Q: The target is small ribosomal subunit protein bS20: MANIKSAIKRVRVNNDSRLRNQALKSDLRTAVKHVETAVSNNDAATAKTALLTASSKIDKAAQSGVIHRNKANRQKSNLTKKVNSIGA

The starting minibinder is: SLLEEIDDVLDEIKIHHGEEFADMADSAGRTIDEVMQLEEAGPAASPAVLAATRRRLRRKIDRIIDLLEGKDPELAEKLRELAEAYFNQ

The predicted pose of the binder on its target:
Amino acid sequence: MANIKSAIKRVRVNNDSRLRNQALKSDLRTAVKHVETAVSNNDAATAKTALLTASSKIDKAAQSGVIHRNKANRQKSNLTKKVNSIGA
Amino acid sequence: SLLEEIDDVLDEIKIHHGEEFADMADSAGRTIDEVMQLEEAGPAASPAVLAATRRRLRRKIDRIIDLLEGKDPELAEKLRELAEAYFNQ
Repeated sequence: MANIKSAIKRVRVNNDSRLRNQALKSDLRTAVKHVETAVSNNDAATAKTALLTASSKIDKAAQSGVIHRNKANRQKSNLTKKVNSIGA
Repeated sequence: SLLEEIDDVLDEIKIHHGEEFADMADSAGRTIDEVMQLEEAGPAASPAVLAATRRRLRRKIDRIIDLLEGKDPELAEKLRELAEAYFNQ
């Protein structure tokens, strides 16, 4: 009985956390796509602004443990390179 | 995309099994970046380079799956399903 109640509670709590993390990751993915779209449009001003927003969201996700800091660093580097390639 | 989903699972592996798998998962993630860049280049990318890079990625993912099965079989199966979907079309 105690093990069954603990298993039910763990599933419910894990599901709530996964939904919140999934929403945060979805928001982050949208910010990343905004950078990529601005780069594909060759719009340096928009791309630079979008990069600042995406970098902030990436940092916050890493700080909260939703993504690993190594992934955060890799994503920021990749986005920065894409933005810096505008006009190259 | 399937590569982005694979990268998400690699990141979960780093979070839950960090010291044991971080280097392998990071290496696989960098190869995912290479594959995605080659796929985005379309006709400009060499088909031989893309195929070789995909084979290298598959080897890295298969090693991670093999080592992870004894420690976290659910996460290993999730990675295997995504890899099979990507590499087998």

A: Every structure and binding outcome here is predicted from a model of the interface, not measured.

Q: In the binder's first helix, E12 grazes target K25, and I15 rests against target I67 and H68. Is the E12F+I15V mutant predicted to be the better binder?

A: No, it is predicted to be worse, and it has no reliable placement on the target. Valine may be too short to fill the space at 15, but either substitution could be responsible.

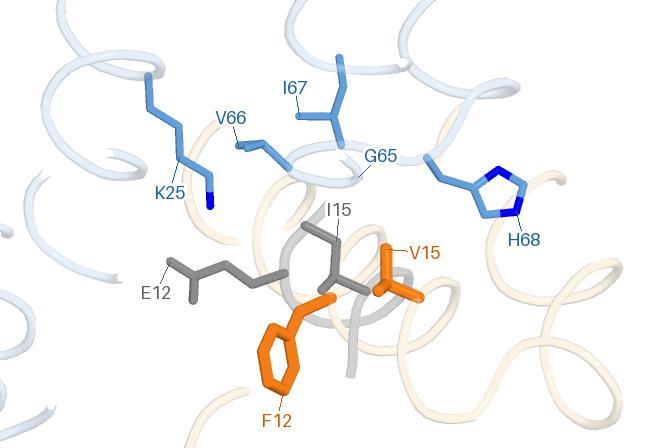
E12F+I15V is shown near target K25 and G65 to H68, with old side chains gray, new ones orange and target residues blue. Each close-up shows one of several predicted models, with close polar atoms joined by dashes; the text counts only contacts that most of the models share.

Q: Binder D7, in the same helix, forms salt bridges with target K71 and R74. How would you characterise the effect of D7A?

A: Very unfavourable: predicted binding suffers greatly, and the pose becomes uncertain. Alanine cannot pair with either positive side chain, which suggests that these bridges anchor the helix.

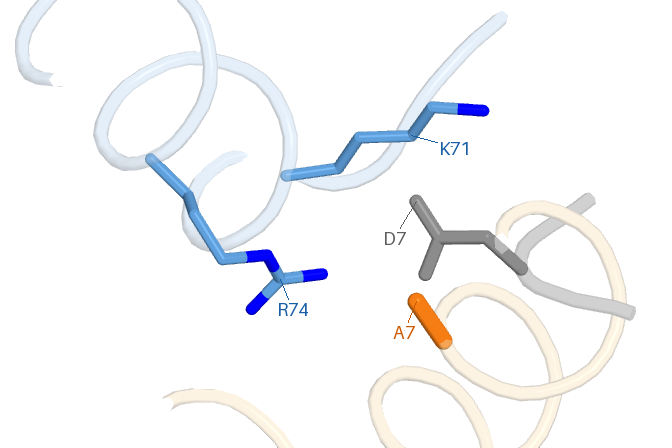
D7A is shown with target K71 and R74.

Q: In the binder's second helix, D26 touches and hydrogen bonds to target N70, while R30 skims target R74. What is D26T+R30V likely to do to binding?

A: It is predicted to diminish it sharply, with no dependable pose. Both new residues branch close to the backbone, which tends to disfavour a helix, though their effects cannot be separated.

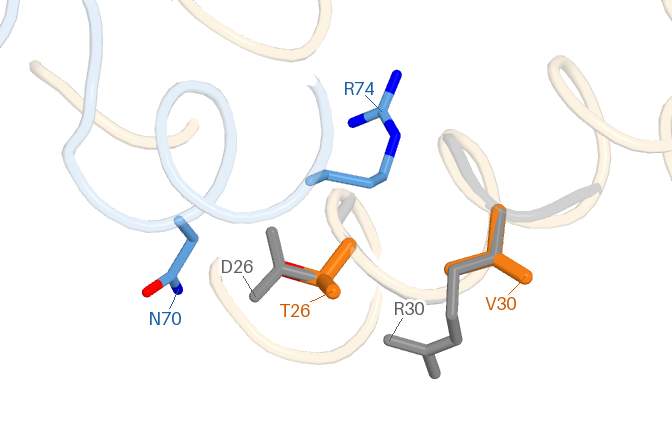
D26T+R30V is laid onto the earlier pose beside target N70 and R74.

Q: Binder K14 lies against target H68 and near the positive R74, which binder G29 just reaches. In what direction, if any, would K14L+G29Q move binding?

A: Downward, in the prediction. The mutant cannot be placed with confidence, so its contacts do not explain the loss.

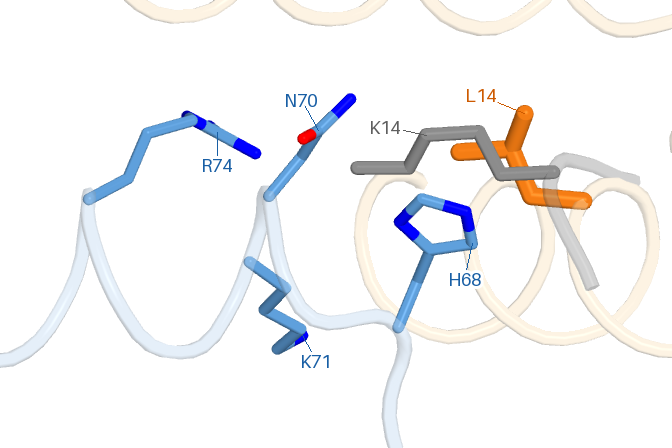
K14L is shown with target H68, N70, K71 and R74.

Q: Binder D11 nestles among target I67, H68 and K71 and hydrogen bonds to the H68 backbone, whereas binder R30 only brushes target R74. Is D11M+R30Q predicted to bind better?

A: No, it is predicted to be far worse, with an unresolved pose. Methionine is a poor replacement for a hydrogen bond acceptor, a plausible cause, although R30Q may contribute.

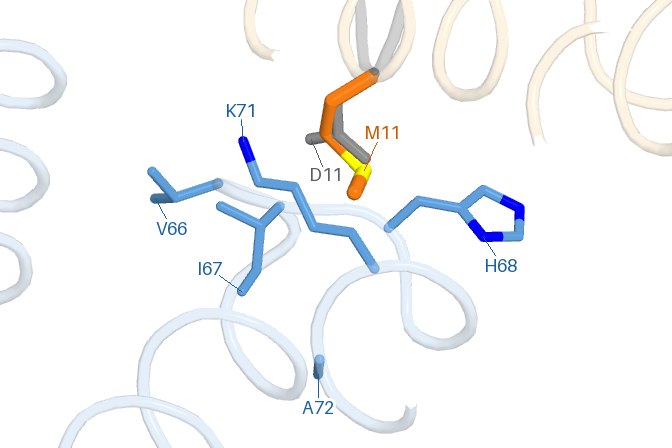
D11M is laid onto the earlier pose beside target V66, I67, H68, K71 and A72.

Q: Binder D7 pairs with target K71 and R74, and binder D8 with target R29 and K71. What is the effect of D7E+D8Y?

A: Strongly unfavourable for modelled binding, and no trustworthy pose emerges. Tyrosine removes a negative charge, while glutamate holds one farther from the helix. Either might upset the shared network of salt bridges.

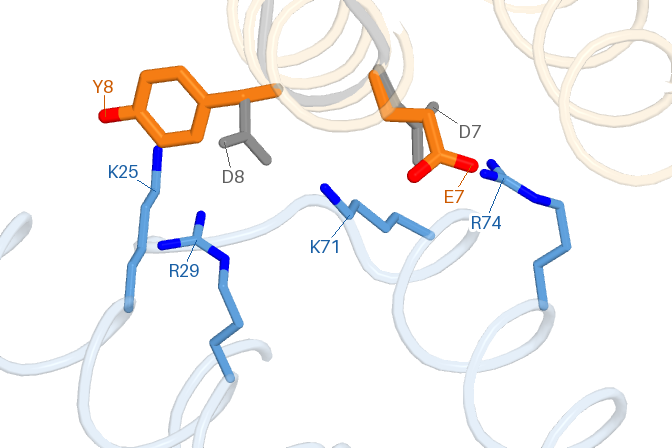
D7E+D8Y is laid onto the earlier pose beside target K25, R29, K71 and R74.

Q: Binder E12 makes only glancing contact with target K25. What is E12L alone likely to do?

A: It is expected to diminish binding greatly, and the placement is uncertain. So faint a contact does not explain this. Perhaps the acid helps through longer-range attraction to a positively charged surface.

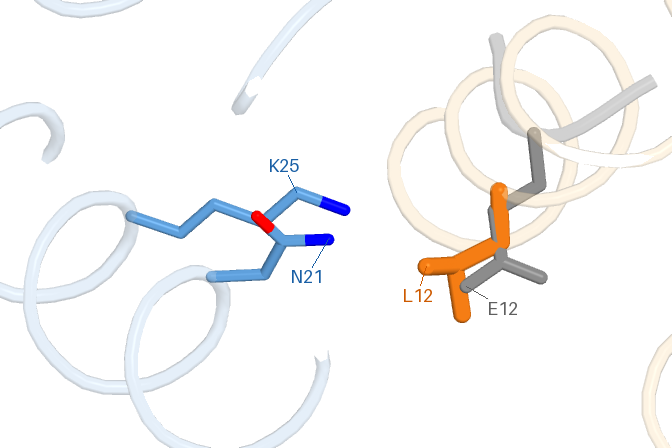
E12L is shown with target N21 and K25.

Q: We are still on the starting design, with K14 against target H68 and near R74. Which way, if any, would K14V move binding?

A: Upward, by prediction, making this the best design so far. V14 keeps the H68 contact, and binder E19 gains a hydrogen bond to target H68 and a salt bridge to R69. Binder D11 loses its packing against H68, and D26 its hydrogen bond to target N70. Relief of repulsion from R74 is a likely reason. Leucine also removes that charge, but its mutant differs in side chain shape and includes G29Q.

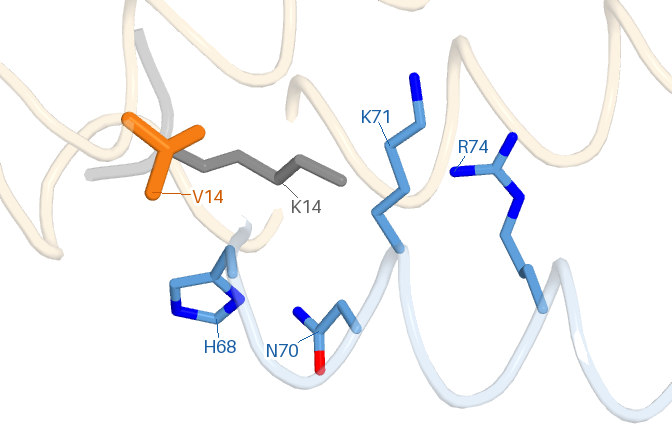
K14V is shown with target H68, N70, K71 and R74.

Q: With V14 kept, binder I15 touches target V66, I67 and H68, and binder H16 has no lasting contact. Is I15L+H16Q predicted to be better?

A: No, it is predicted to be comparable, so it is not kept. L15 meets I67 and H68 but not V66, Q16 stays unengaged, and binder D11 regains its packing against H68. One bulky hydrophobic residue seems able to stand in for the other.

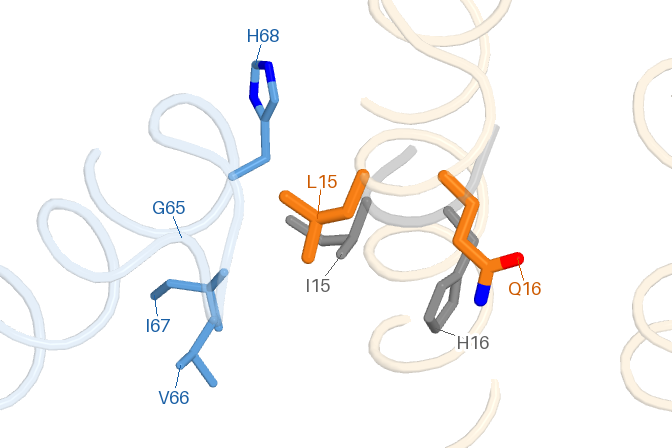
I15L+H16Q is shown with target G65, V66, I67 and H68.

Q: Binder H16 still has no steady partner, and D26 leans on target N70. How would you describe the effect of H16R+D26Q?

A: Neutral: computed binding is about the same, and neither substitution is retained. R16 finds no partner, Q26 still meets N70, and binder G29 gains a backbone hydrogen bond to target R74. Position 26 apparently does not need a charge.

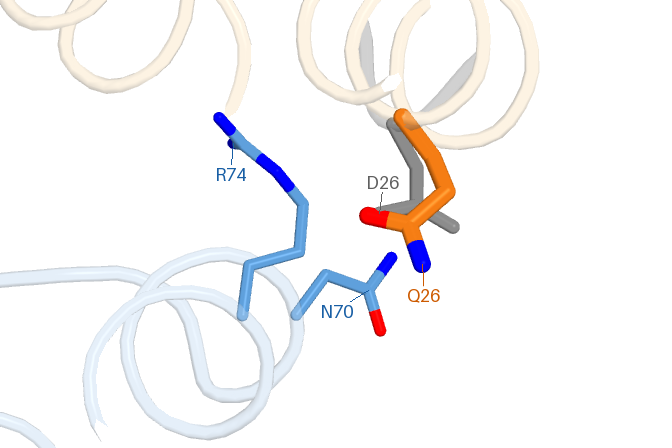
D26Q is shown with target N70 and R74.

Q: Binder V14 touches target H68. Binder E19, in the second helix, contacts and hydrogen bonds to H68 and forms a salt bridge with target R69. What is V14G+E19D likely to do?

A: It is predicted to enhance binding, and this becomes the best design so far. G14 hardly reaches H68, and D19 has no steady contact. However, binder D11 and A22 now sit against H68, D33 settles against target R74, and E4 is no longer near the like-charged target E36. Smaller side chains may let the helices fit better around H68, though neither substitution can be credited alone.

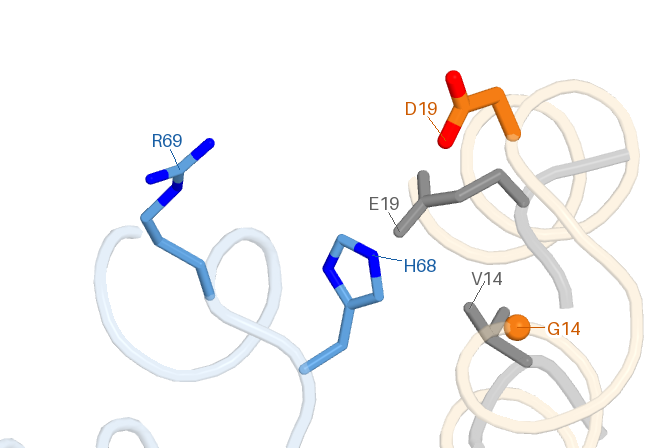
V14G+E19D is shown with target H68 and R69.

Q: Binder G14 now grazes target H68, while I15 lies against target I67 and H68. In what direction would G14N+I15A move binding, if at all?

A: Steeply downward, in the model. Binder N14 touches H68, but A15 loses steady contact. Binder D7 and D11 gain contacts with target K71, and D19 hydrogen bonds to H68, yet D11 loses its packing there and D26 its salt bridge to target R74. The gains may not offset the missing hydrophobic bulk at 15, or position 14 may be crowded.

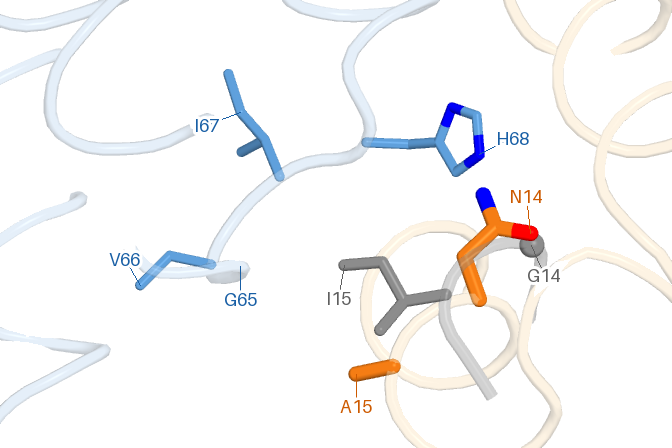
G14N+I15A is shown with target G65, V66, I67 and H68.

Q: Suppose only binder I15 changes, at that same contact with target I67 and H68. Is I15N predicted to be the better binder?

A: No, it is predicted to be worse. N15 touches H68 and hydrogen bonds to the backbone of target G65 and V66, but the I67 contact goes, as does the bridge from binder D7 to target K71. This patch seems to prefer hydrophobic packing, perhaps because an amide must give up bonds to water to make new ones.

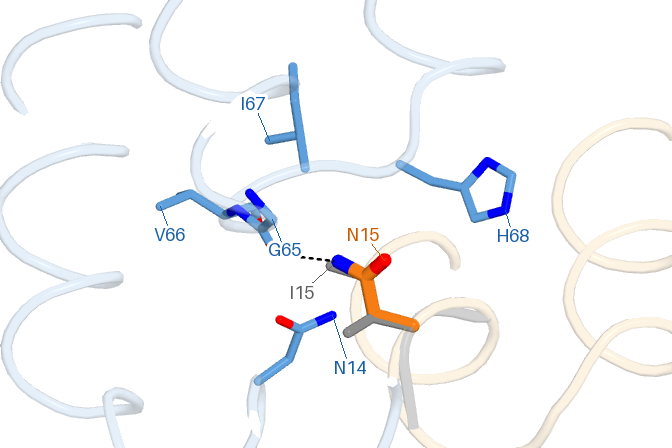
I15N is shown with the old binder laid onto the new pose, near target N14 and G65 to H68.

Q: Binder D26 touches target N70 and pairs with R74, which binder G29 only skims. What effect does D26A+G29A have?

A: A neutral one: predicted binding is essentially unaltered, and the pair is not kept. A26 still touches N70, and A29 rests against R74. That packing may offset the lost salt bridge, or the bridge may matter little.

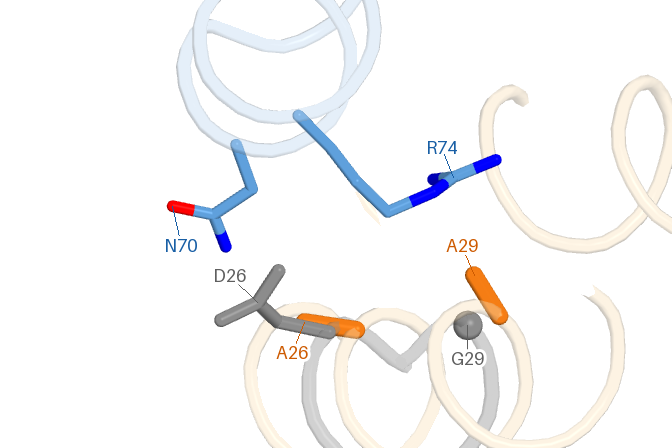
D26A+G29A is shown with target N70 and R74.

Q: Binder G14 brushes target H68, and I32, in the second helix, has no stable target contact. What is G14V+I32V likely to do?

A: It is predicted to diminish binding greatly. V14 meets H68, binder A22 loses its contact there, and V32 remains unengaged. Valine may keep H68 away from A22, but it is tolerated at 14 in an earlier design, so an effect of I32V on the binder's own structure is also possible.

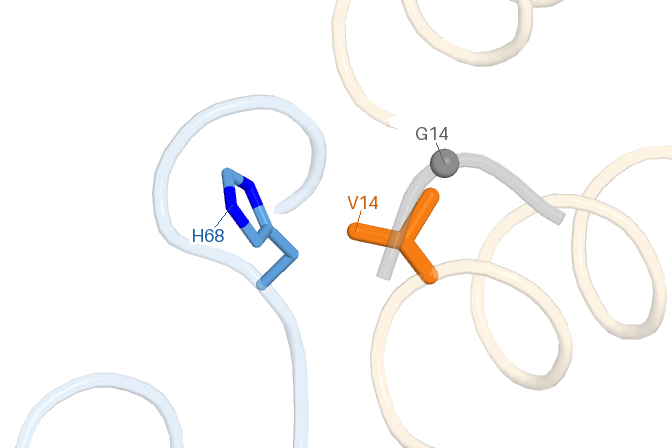
G14V is shown with target H68.

Q: Binder D7 bridges target K71 and R74, and D11 holds the target H68 backbone while touching I67, H68 and K71. Which way, if any, would D7H+D11N move binding?

A: Far downward, by prediction, leaving no reliable pose. Two negative charges disappear opposite a positive patch, a likely cause that fits the other mutants lacking these aspartates.

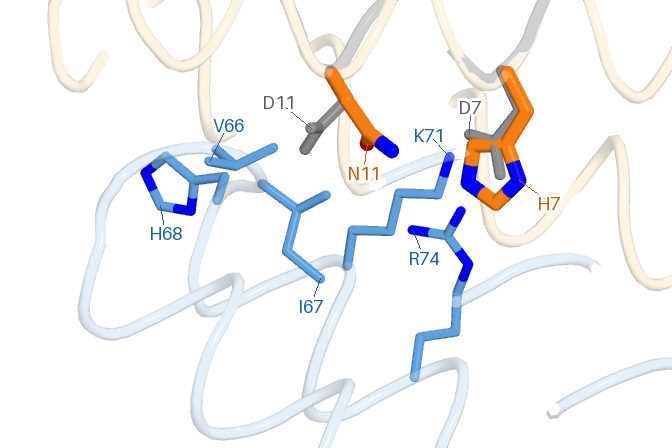
D7H+D11N is laid onto the earlier pose beside target V66, I67, H68, K71 and R74.

Q: Binder E5, early in the first helix, has no steady partner, and I15 sits against target I67 and H68. Is E5D+I15L predicted to bind better?

A: Yes, it is predicted to be better, and it becomes the best design so far. D5 forms a salt bridge with target R29, binder E4 gains a backbone hydrogen bond to that arginine, and L15 covers target G65, I67 and H68. Since I15L is neutral alongside H16Q, the R29 contacts are a plausible reason, but neither substitution is isolated.

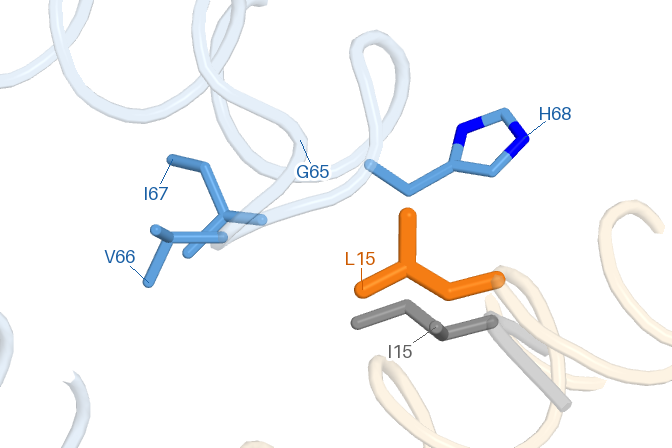
I15L is shown with target G65, V66, I67 and H68.

Q: In that design, binder D8 forms salt bridges with target R29 and K71. How would you characterise D8A?

A: Unfavourable: predicted binding suffers. A8 only grazes K71, and the backbone bond from binder E4 to R29 is lost. The aspartate probably helps hold both positive side chains against the helix.

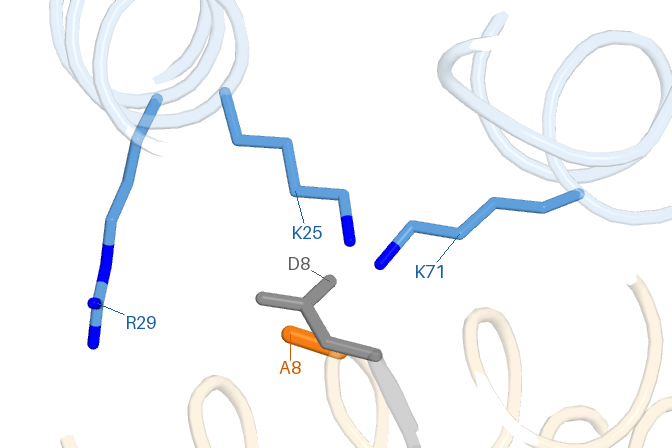
D8A is shown with target K25, R29 and K71.

Q: Binder E4 has that backbone bond to target R29, and E40, in the second helix, lightly touches target K82. What is E4G+E40K likely to do?

A: It is expected to diminish binding. Neither new residue keeps a steady contact, and binder D5 and D8 both lose their bridges to R29. Glycine may loosen the start of the helix, and lysine may be repelled by K82.

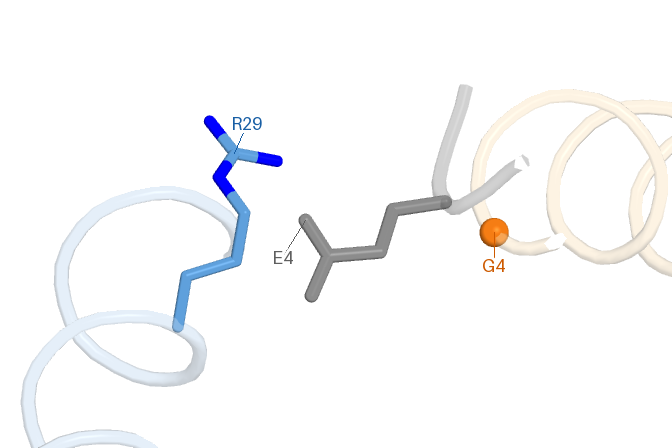
E4G is shown with target R29.

Q: Which design is best overall?

A: The one carrying E5D+K14G+I15L+E19D. It is predicted to bind far better than the start, and its interface is modelled with confidence.

Its sequence is: SLLEDIDDVLDEIGLHHGDEFADMADSAGRTIDEVMQLEEAGPAASPAVLAATRRRLRRKIDRIIDLLEGKDPELAEKLRELAEAYFNQ

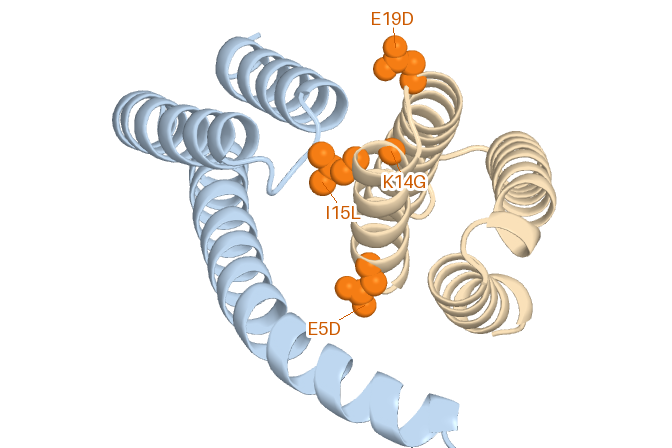
The final complex shows the target in pale blue and the binder in pale orange, with side chains that differ from the start as orange spheres.

Q: What does this target want from a binder?

A: The predictions favour an acidic first helix, with D5, D7 and D8 facing target R29, K71 and R74, and D11 bonding to the target H68 backbone. They favour leucine or isoleucine at binder position 15, against target I67 and H68, and a small, uncharged residue at 14, where glycine paired with D19 does best. In the second helix, A22 meets target H68 and D33 engages target R74 and N78, though neither is varied. Binder positions 16 and 26 appear more tolerant.

The predictions argue against removing the binder's acids at 7, 8, 11 or 12, or making 15 small or polar. Glycine at 4, lysine at 40 and substitutions at 30 or 32 also deserve caution, although the evidence against them comes only from paired changes.